# Designing a minibinder against an Acidilobus ArnR1-like protein

A protein surface that mixes oily side chains with charged ones asks a binder to cover the nonpolar groups without stranding a polar group away from water or a partner. This is the problem posed by the site on the ArnR1-like winged helix-turn-helix domain-containing protein from Acidilobus.

Target sequence: MEQVLSRSPPRSRLKIYYDVLKSIADENGRARFSHVLSSANLPYDRFIMYLSELEEKGFIIEERGNDGNYLVLTEKGMNFYRELRRMDYFLRGFGLSL

Starting minibinder, 63 residues: MERAVRRGERFIDREFGTREALEELLGFLKKLEGIQRKYDPESDFYYFFREMRKYVERKLRAM

Here is the predicted structure of the unmutated complex.
């Protein structure tokens, strides 16, 4: 029933990770917190949960800038993003995607 | 997902005709299977990558 009312199907954990990492990578590895939150298309509490997971894994760090907080991909995070991007690209060859 | 597995097998047959290509694909599939197992093991993609890996292994043994 909930799926009928939703505009998008539920995303897997790995797809959510990919979307968050991609939003930062698209900003040259350093993006405003608000930009990443908006791009993730998640309720705030859900976003914070996934962000915490990505930080714990060493993929993202927080950085205070002059005009607010930023999210920054670590080298480990950028490498993981590239692996997920390759996975997505490979799946698209079969008519699938993350 | 069975349809996707069958499409994947046909794709591999068409595009990966040498031992070298299949060995590279095998390494990549093992990596993808591992990522999926670690982070999202209940996903249909875990099943998909496992089946693709098994298929490539069978092809290599037949060579």
């Amino acid at each position: 029933m909930e799926q009928v009312l939703s505009r998008s199907p539920p995303r897997s954990r790995l797809k959510i990770y990919y979307d968050v990492l991609k939003s930062i990578a698209d900003e040259n590895g350093r993006a405003r917190f608000s930009h990443v939150l908006s791009s993730a298309n998640l309720p705030y509490d859900r976003f914070i949960m996934y962000l915490s997971e990505l930080e714990e894994k060493g993929f993202i760090i927080e950085e205070r800038g002059n005009d607010g907080n930023y999210l920054v991909l670590t080298e480990k995070g950028m490498n993981f993003y590239r692996e997920l991007r390759r996975m997505d690209y490979f799946l698209r060859g079969f008519g699938l995607s993350l | 997902m069975e349809r996707a597995v069958r499409r994947g097998e046909r794709f591999i047959d068409r595009e990966f005709g040498t031992r070298e290509a299949l060995e590279e694909l095998l390494g990549f599939l093992k990596k993808l299977e591992g990522i999926q197992r670690k982070y999202d093991p209940e996903s249909d993609f875990y099943y998909f990558f496992r089946e693709m890996r098994k298929y490539v292994e069978r092809k290599l043994r037949a060579m």

Each design edits the parent sequence, meaning the best binder so far, and is compared with it. All structures and binding effects here are computed rather than measured, and they may be mistaken.

## Binder helices 2 and 3

L29F, in binder helix 2, ranks worse than the starting sequence. It replaces a branched aliphatic side chain with a larger, flat ring. Neither sequence can be placed reliably on the target, so contacts cannot explain the difference.

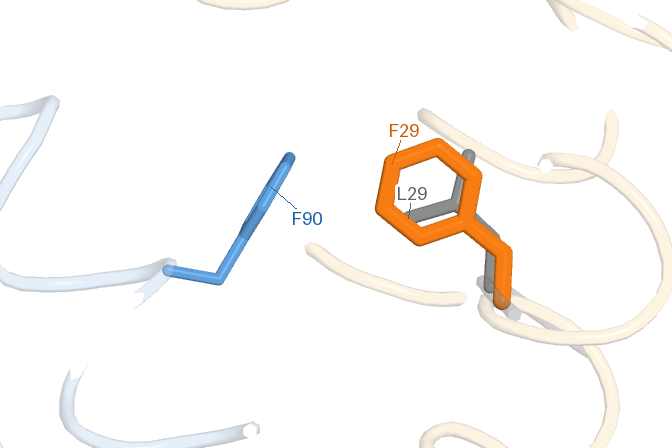
L29F near target Phe90, with the old side chain in gray, the new one in orange and target residues in blue. Only one of the repeated predictions is pictured each time, with dashes for its possible hydrogen bonds; the text goes by what most predictions agree on, which may be fewer bonds.

With Y39D, further along helix 2, predicted affinity decreases. An aromatic ring gives way to a short acid, but the binding geometry is again uncertain before and after, leaving the cause open.

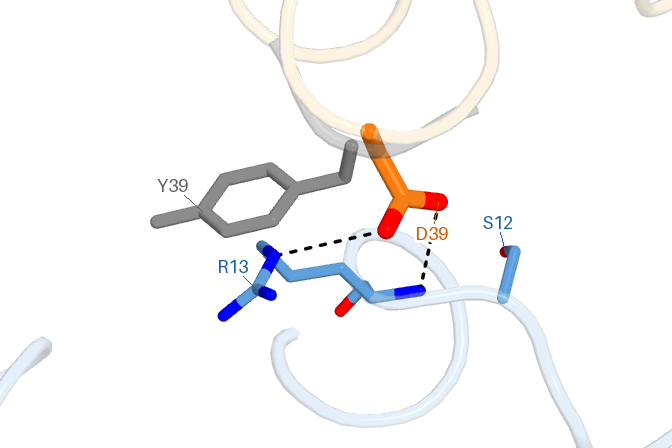
Y39D with target Ser12 and Arg13, the old binder overlaid on the new pose.

F48W, in helix 3, ranks better and is carried forward. The binder now has a well-defined position, with its Trp48 against target Phe90, Leu91, Phe94 and Leu96. An indole offers more surface than a phenyl ring and plausibly spans this hydrophobic patch more fully, although there is no dependable view of binder Phe48 for comparison.

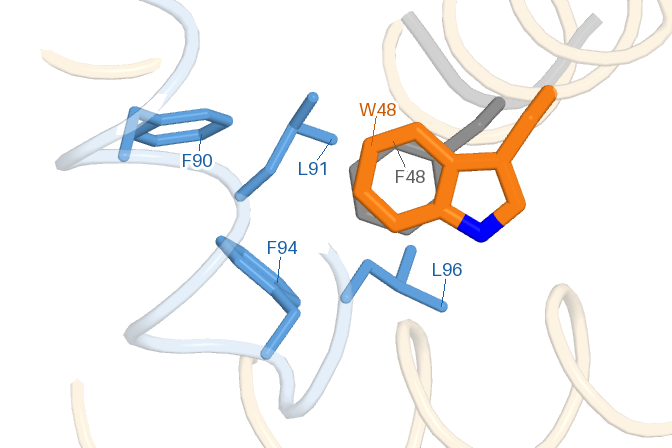
F48W with target Phe90, Leu91, Phe94 and Leu96.

## Around target Leu14 and Lys57

D40M+F45Y is predicted to bind more weakly than the new parent sequence. In the parent, Asp40 lies in the loop after binder helix 2, resting against target Arg13 and Leu14 and hydrogen bonding to their backbone. Binder Phe45, in helix 3, meets target Leu91, Ser97 and Leu98. The edited binder has no reliable placement. Methionine cannot reproduce a carboxylate's hydrogen bonds, which may contribute, but this design does not separate the two edits.

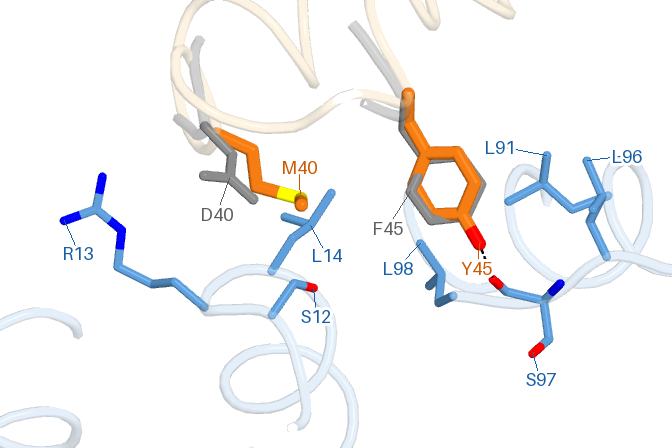
D40M+F45Y with target Ser12, Arg13, Leu14, Leu91 and Leu96 through Leu98.

Y39R ranks far worse. Binder Tyr39 lies against target Lys57, Phe59 and Phe80, where its ring suits both the aromatic neighbors and the hydrocarbon stem of the lysine. With arginine, the arrangement of the complex becomes uncertain. Losing the ring while bringing a positive charge toward target Lys57 is a likely cause.

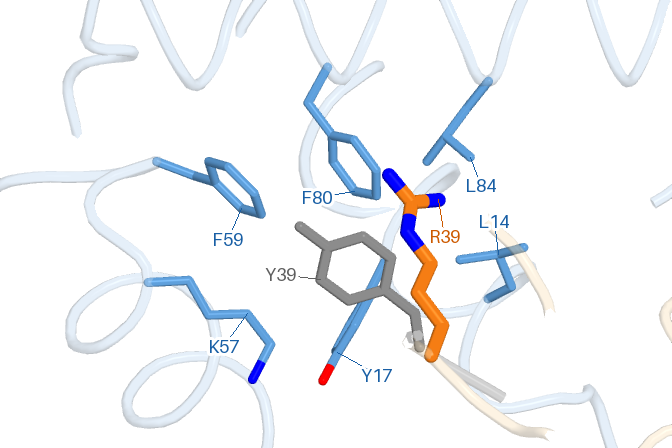
Y39R overlaid on the parent's pose, with target Leu14, Tyr17, Lys57, Phe59, Phe80 and Leu84.

Q36Y, in helix 2, is inferior by the score. Binder Gln36 touches target Leu14 and Met87, whereas the tyrosine design finds no clear position. Those nonpolar neighbors might seem to invite a ring, but a rigid, bulky group may not fit where a flexible glutamine does.

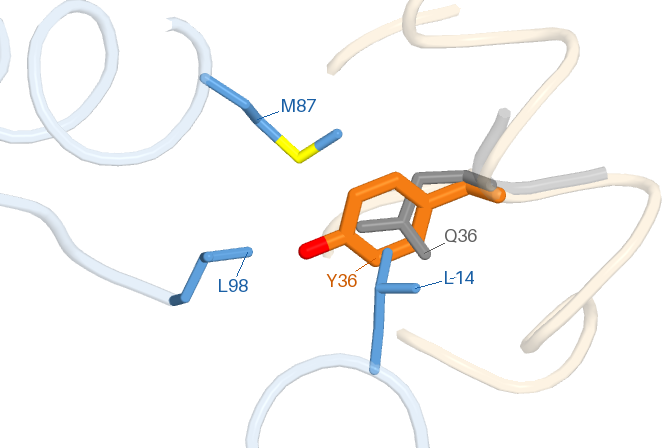
Q36Y with target Leu14, Met87 and Leu98.

## The target helix from Met87 to Phe94

L29F, now made on the parent sequence carrying F48W, lowers predicted affinity. Binder Leu29 rests on target Phe90, and its replacement leaves the binding mode unresolved. The edit fares poorly in both backgrounds, suggesting that leucine's size or shape suits this position better.

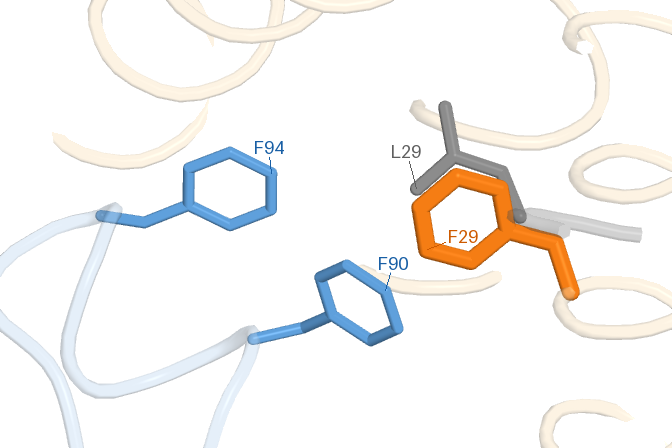
L29F with target Phe90 and Phe94.

Q36F+F49Y ranks worse. In the parent, binder Gln36 meets target Leu14 and Met87, while binder Phe49, in helix 3, sits against target Met87, Phe90 and Leu91. No trustworthy geometry emerges after the edits. A ring at binder position 36 could crowd its neighbors, and a hydroxyl at 49 could be buried without a partner. Either or both may be responsible.

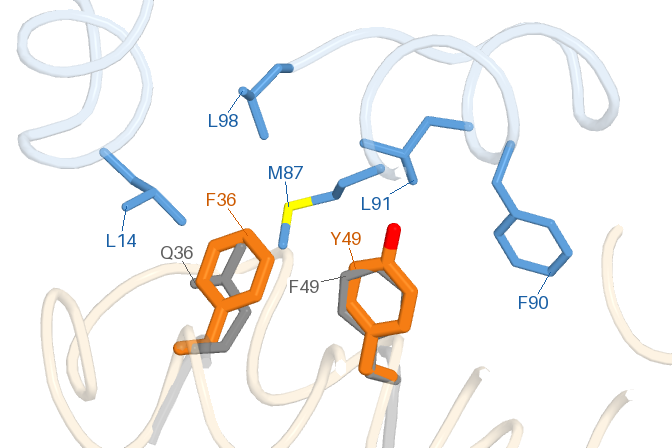
Q36F+F49Y with target Leu14, Met87, Phe90, Leu91 and Leu98.

For I12E, in helix 1, predicted affinity is much lower. Binder Ile12 makes a nonpolar contact with target Phe94, and the glutamate design cannot be positioned with confidence. Stripping water from a carboxylate is costly, and a phenyl ring probably offers too little in return.

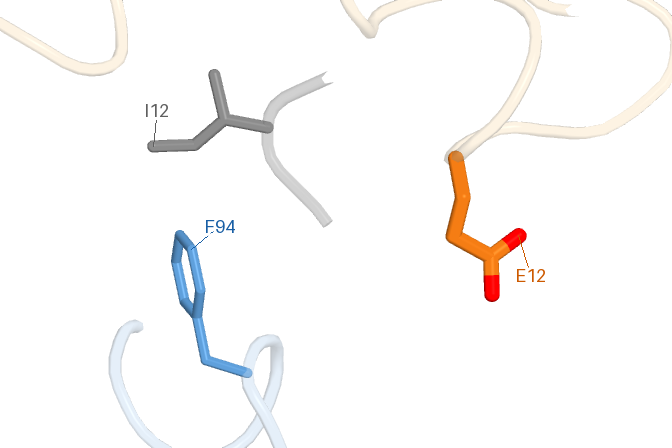
I12E overlaid on the parent's pose, with target Phe94.

## The target's C-terminal tail and the surface near Leu14

F45Y on its own is predicted to bind more weakly. Binder Phe45 contacts target Leu91, Ser97 and Leu98. The tyrosine keeps the first two, exchanges target Leu98 for Leu96 and adds a hydrogen bond to the backbone of target Ser97. A new hydrogen bond need not be a net gain, and this one may not repay the cost of removing the hydroxyl from water and shifting the packing.

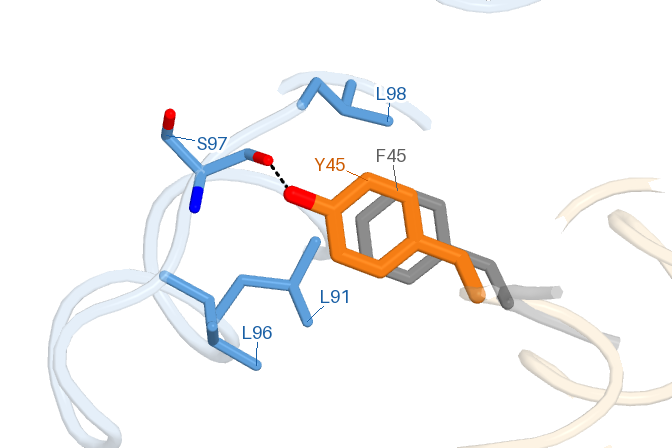
F45Y with target Leu91, Leu96, Ser97 and Leu98.

I35F+F45Q ranks about the same, so the parent sequence stays. In helix 2, binder Ile35 touches target Glu83 and Met87, while its phenylalanine replacement reaches only the methionine. Binder Gln45 retains target Leu91 and hydrogen bonds to the backbone of target Ser97, but gives up target Leu98.

Elsewhere, binder Arg7 gains contact with target Phe94, and binder Asp40 gains a hydrogen bond to target Ser12. Binder Leu25, Gln36 and Tyr39 lose their contacts with target Phe90, Leu14 and Phe59, respectively. Gains and losses may cancel, so neither edit can be assumed neutral alone.

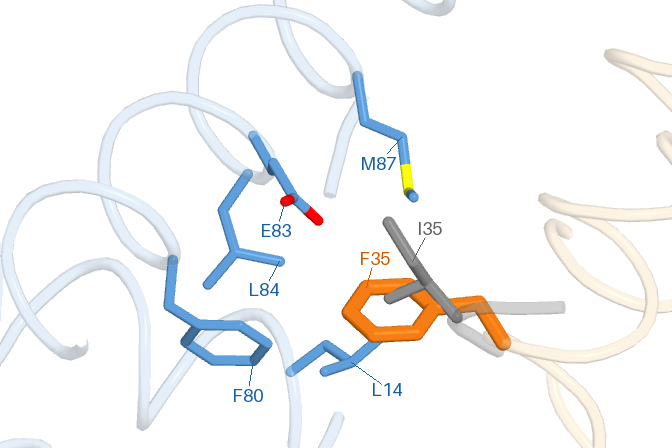
I35F with target Leu14, Phe80, Glu83, Leu84 and Met87.

With L32G+D40R, predicted affinity decreases sharply. Binder Leu32, in helix 2, covers target Met87 and Phe90 in the parent, and binder Asp40 bonds to the backbone of target Arg13 and Leu14. The edited design has no settled binding mode. Glycine removes a nonpolar side chain and tends to destabilize helices, while arginine replaces a hydrogen bond acceptor with a positive charge near target Arg13. Both are plausible liabilities, and their shares are unknown.

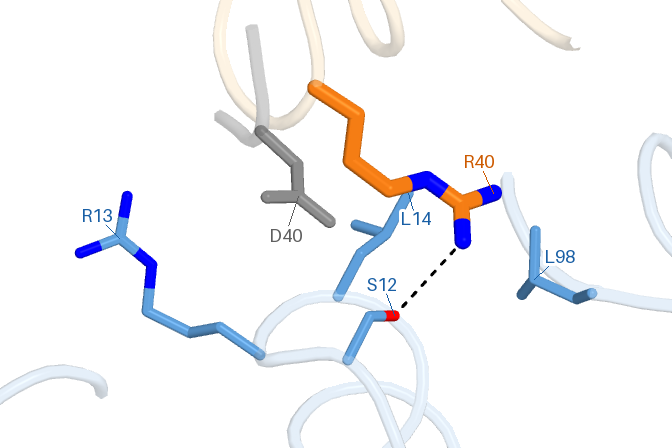
D40R with target Ser12, Arg13, Leu14 and Leu98.

F45L is predicted to bind far more tightly, and it joins F48W in the parent sequence. Where binder Phe45 meets target Leu91, Ser97 and Leu98, the leucine nestles among target Leu91, Leu96 and Leu98, an entirely aliphatic set. A compact, branched side chain seems to fit this tail better than either phenylalanine or tyrosine.

The wider interface also adjusts. Binder Met1, Arg7 and Ile35 pick up target Leu96, Phe94 and Leu14, respectively, while binder Leu25 and Leu32 part from target Phe90 and binder Tyr39 from target Phe59. Some of the improvement could come from this reseating.

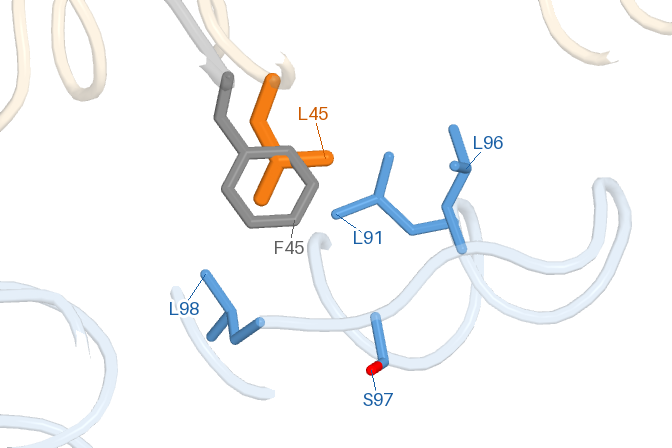
F45L with target Leu91, Leu96, Ser97 and Leu98.

## Binder helix 1 and the target phenylalanines

R7K, in helix 1, leaves predicted affinity essentially unchanged and is not kept. Binder Arg7 leans on target Phe94 and hydrogen bonds to its backbone. Lysine preserves the packing without the hydrogen bond, which suggests that the bond contributes little.

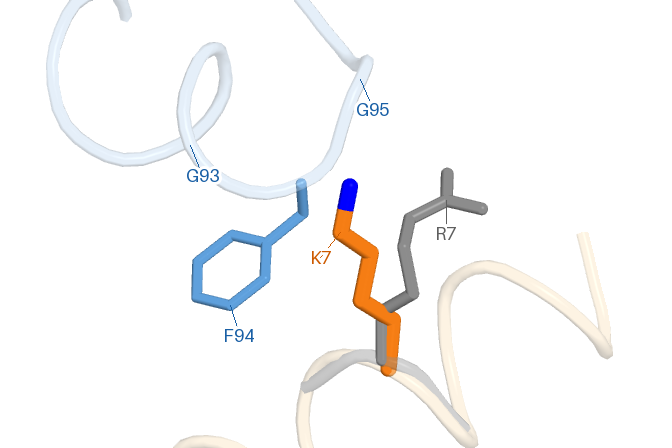
R7K with target Gly93, Phe94 and Gly95.

R7I is about level with the parent sequence by the score, and the arginine stays. Binder Ile7 lacks the backbone hydrogen bond and only grazes target Phe94. Since charge, hydrogen bond and most of the contact can all go without clear effect, this position appears peripheral.

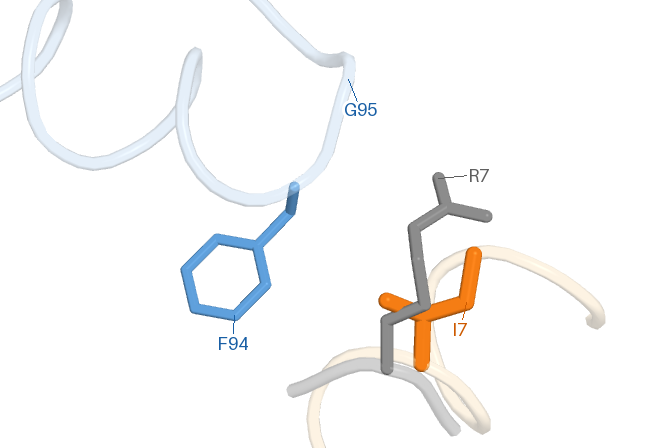
R7I with target Phe94 and Gly95.

For F11I+L32Y, predicted affinity is higher, and both edits are carried forward. In helix 1, binder Ile11 contacts target Phe94, as the phenylalanine does before it. Binder Leu32 touches only target Met87 in the parent, while binder Tyr32 spans target Met87 and Phe90.

Binder Ile12 and Leu25 also gain contact with target Phe94 and Phe90, respectively. Meanwhile, binder Met1 and Ala4 leave target Leu96, and binder Arg7 loses its backbone hydrogen bond. Fuller coverage of the target's phenylalanines is a reasonable explanation, but neither edit is tested alone, so the credit belongs to the pair.

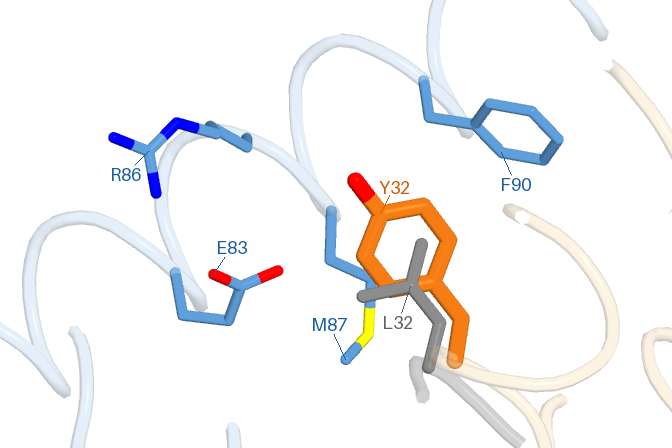
L32Y with target Glu83, Arg86, Met87 and Phe90.

## The charged edge at target Lys57 and Glu83

I35V+Y39E ranks roughly equal to the parent sequence and is not retained. Binder Ile35 contacts target Leu14 and Met87, whereas the smaller valine contacts target Glu83 and Met87. Binder Tyr39 lies against target Leu14, Tyr17, Lys57 and Phe80. The glutamate keeps target Leu14 and Phe80, loses target Tyr17 and forms a salt bridge with target Lys57.

Nearby, binder Gln36 gains contact with target Leu14, but binder Lys31 loses its salt bridge with target Glu83 and comes close to the like charge of target Arg86. The new ion pair may simply offset these costs. Its effect cannot be separated from that of I35V, and the earlier Y39D design, with a shorter acid on a different parent, cautions against assuming that negative charge alone helps here.

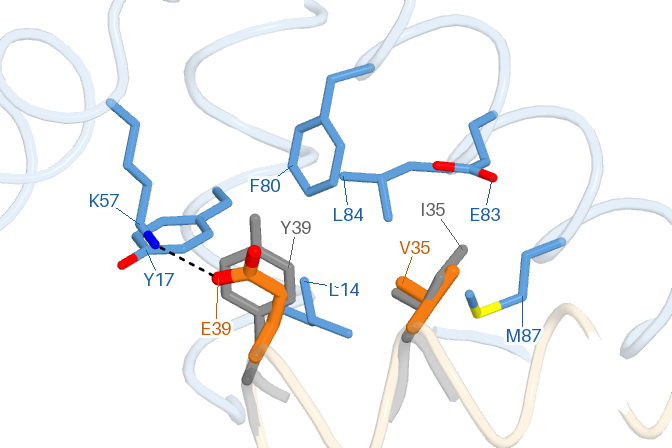
I35V+Y39E with target Leu14, Tyr17, Lys57, Phe80, Glu83, Leu84 and Met87.

## The whole interface

The best design overall is F11I+L32Y+F45L+F48W. It ranks far better than the starting sequence, and its interface is predicted with confidence.

Final sequence: MERAVRRGERIIDREFGTREALEELLGFLKKYEGIQRKYDPESDLYYWFREMRKYVERKLRAM

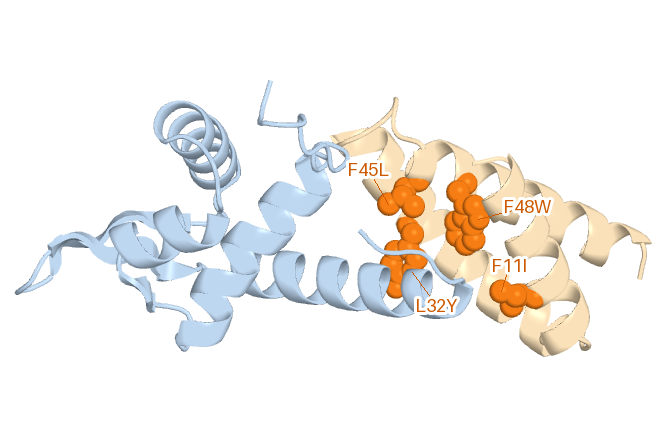
The final complex, with the target in pale blue, the binder in pale orange and side chains that differ from the start as orange spheres.

The predictions favor a binder that covers target Met87, Phe90, Leu91, Phe94 and the leucines of the tail with well-fitted hydrophobic side chains. The clearest evidence is in binder helix 3, where a broad tryptophan at 48 and a compact leucine at 45 each outrank phenylalanine. Binder Phe49 completes that face. From helix 2, binder Leu25, Phe28, Leu29 and Tyr32 gather around target Phe90, and from helix 1, binder Ile11 and Ile12 cover target Phe94. The support for binder Ile11 and Tyr32 applies to them together.

At the edge of this patch, the favored design uses binder Asp40 to hydrogen bond with target Ser12 and the backbone of target Leu14, and pairs binder Lys31 with target Glu83. Binder Ile35 bridges target Leu14 and Met87, and binder Tyr39 lies beside target Lys57 and Phe80, though valine and glutamate together are tolerated in their places. Binder position 7 accepts arginine, lysine or isoleucine.

The predictions most strongly disfavor glutamate at binder position 12, arginine at 39, and glycine at 32 combined with arginine at 40. They also argue against aromatic rings at 29, 36 and 45. On this target, they reward matching each side chain's shape and charge to its surroundings more than simply adding bulk or hydrogen bonds.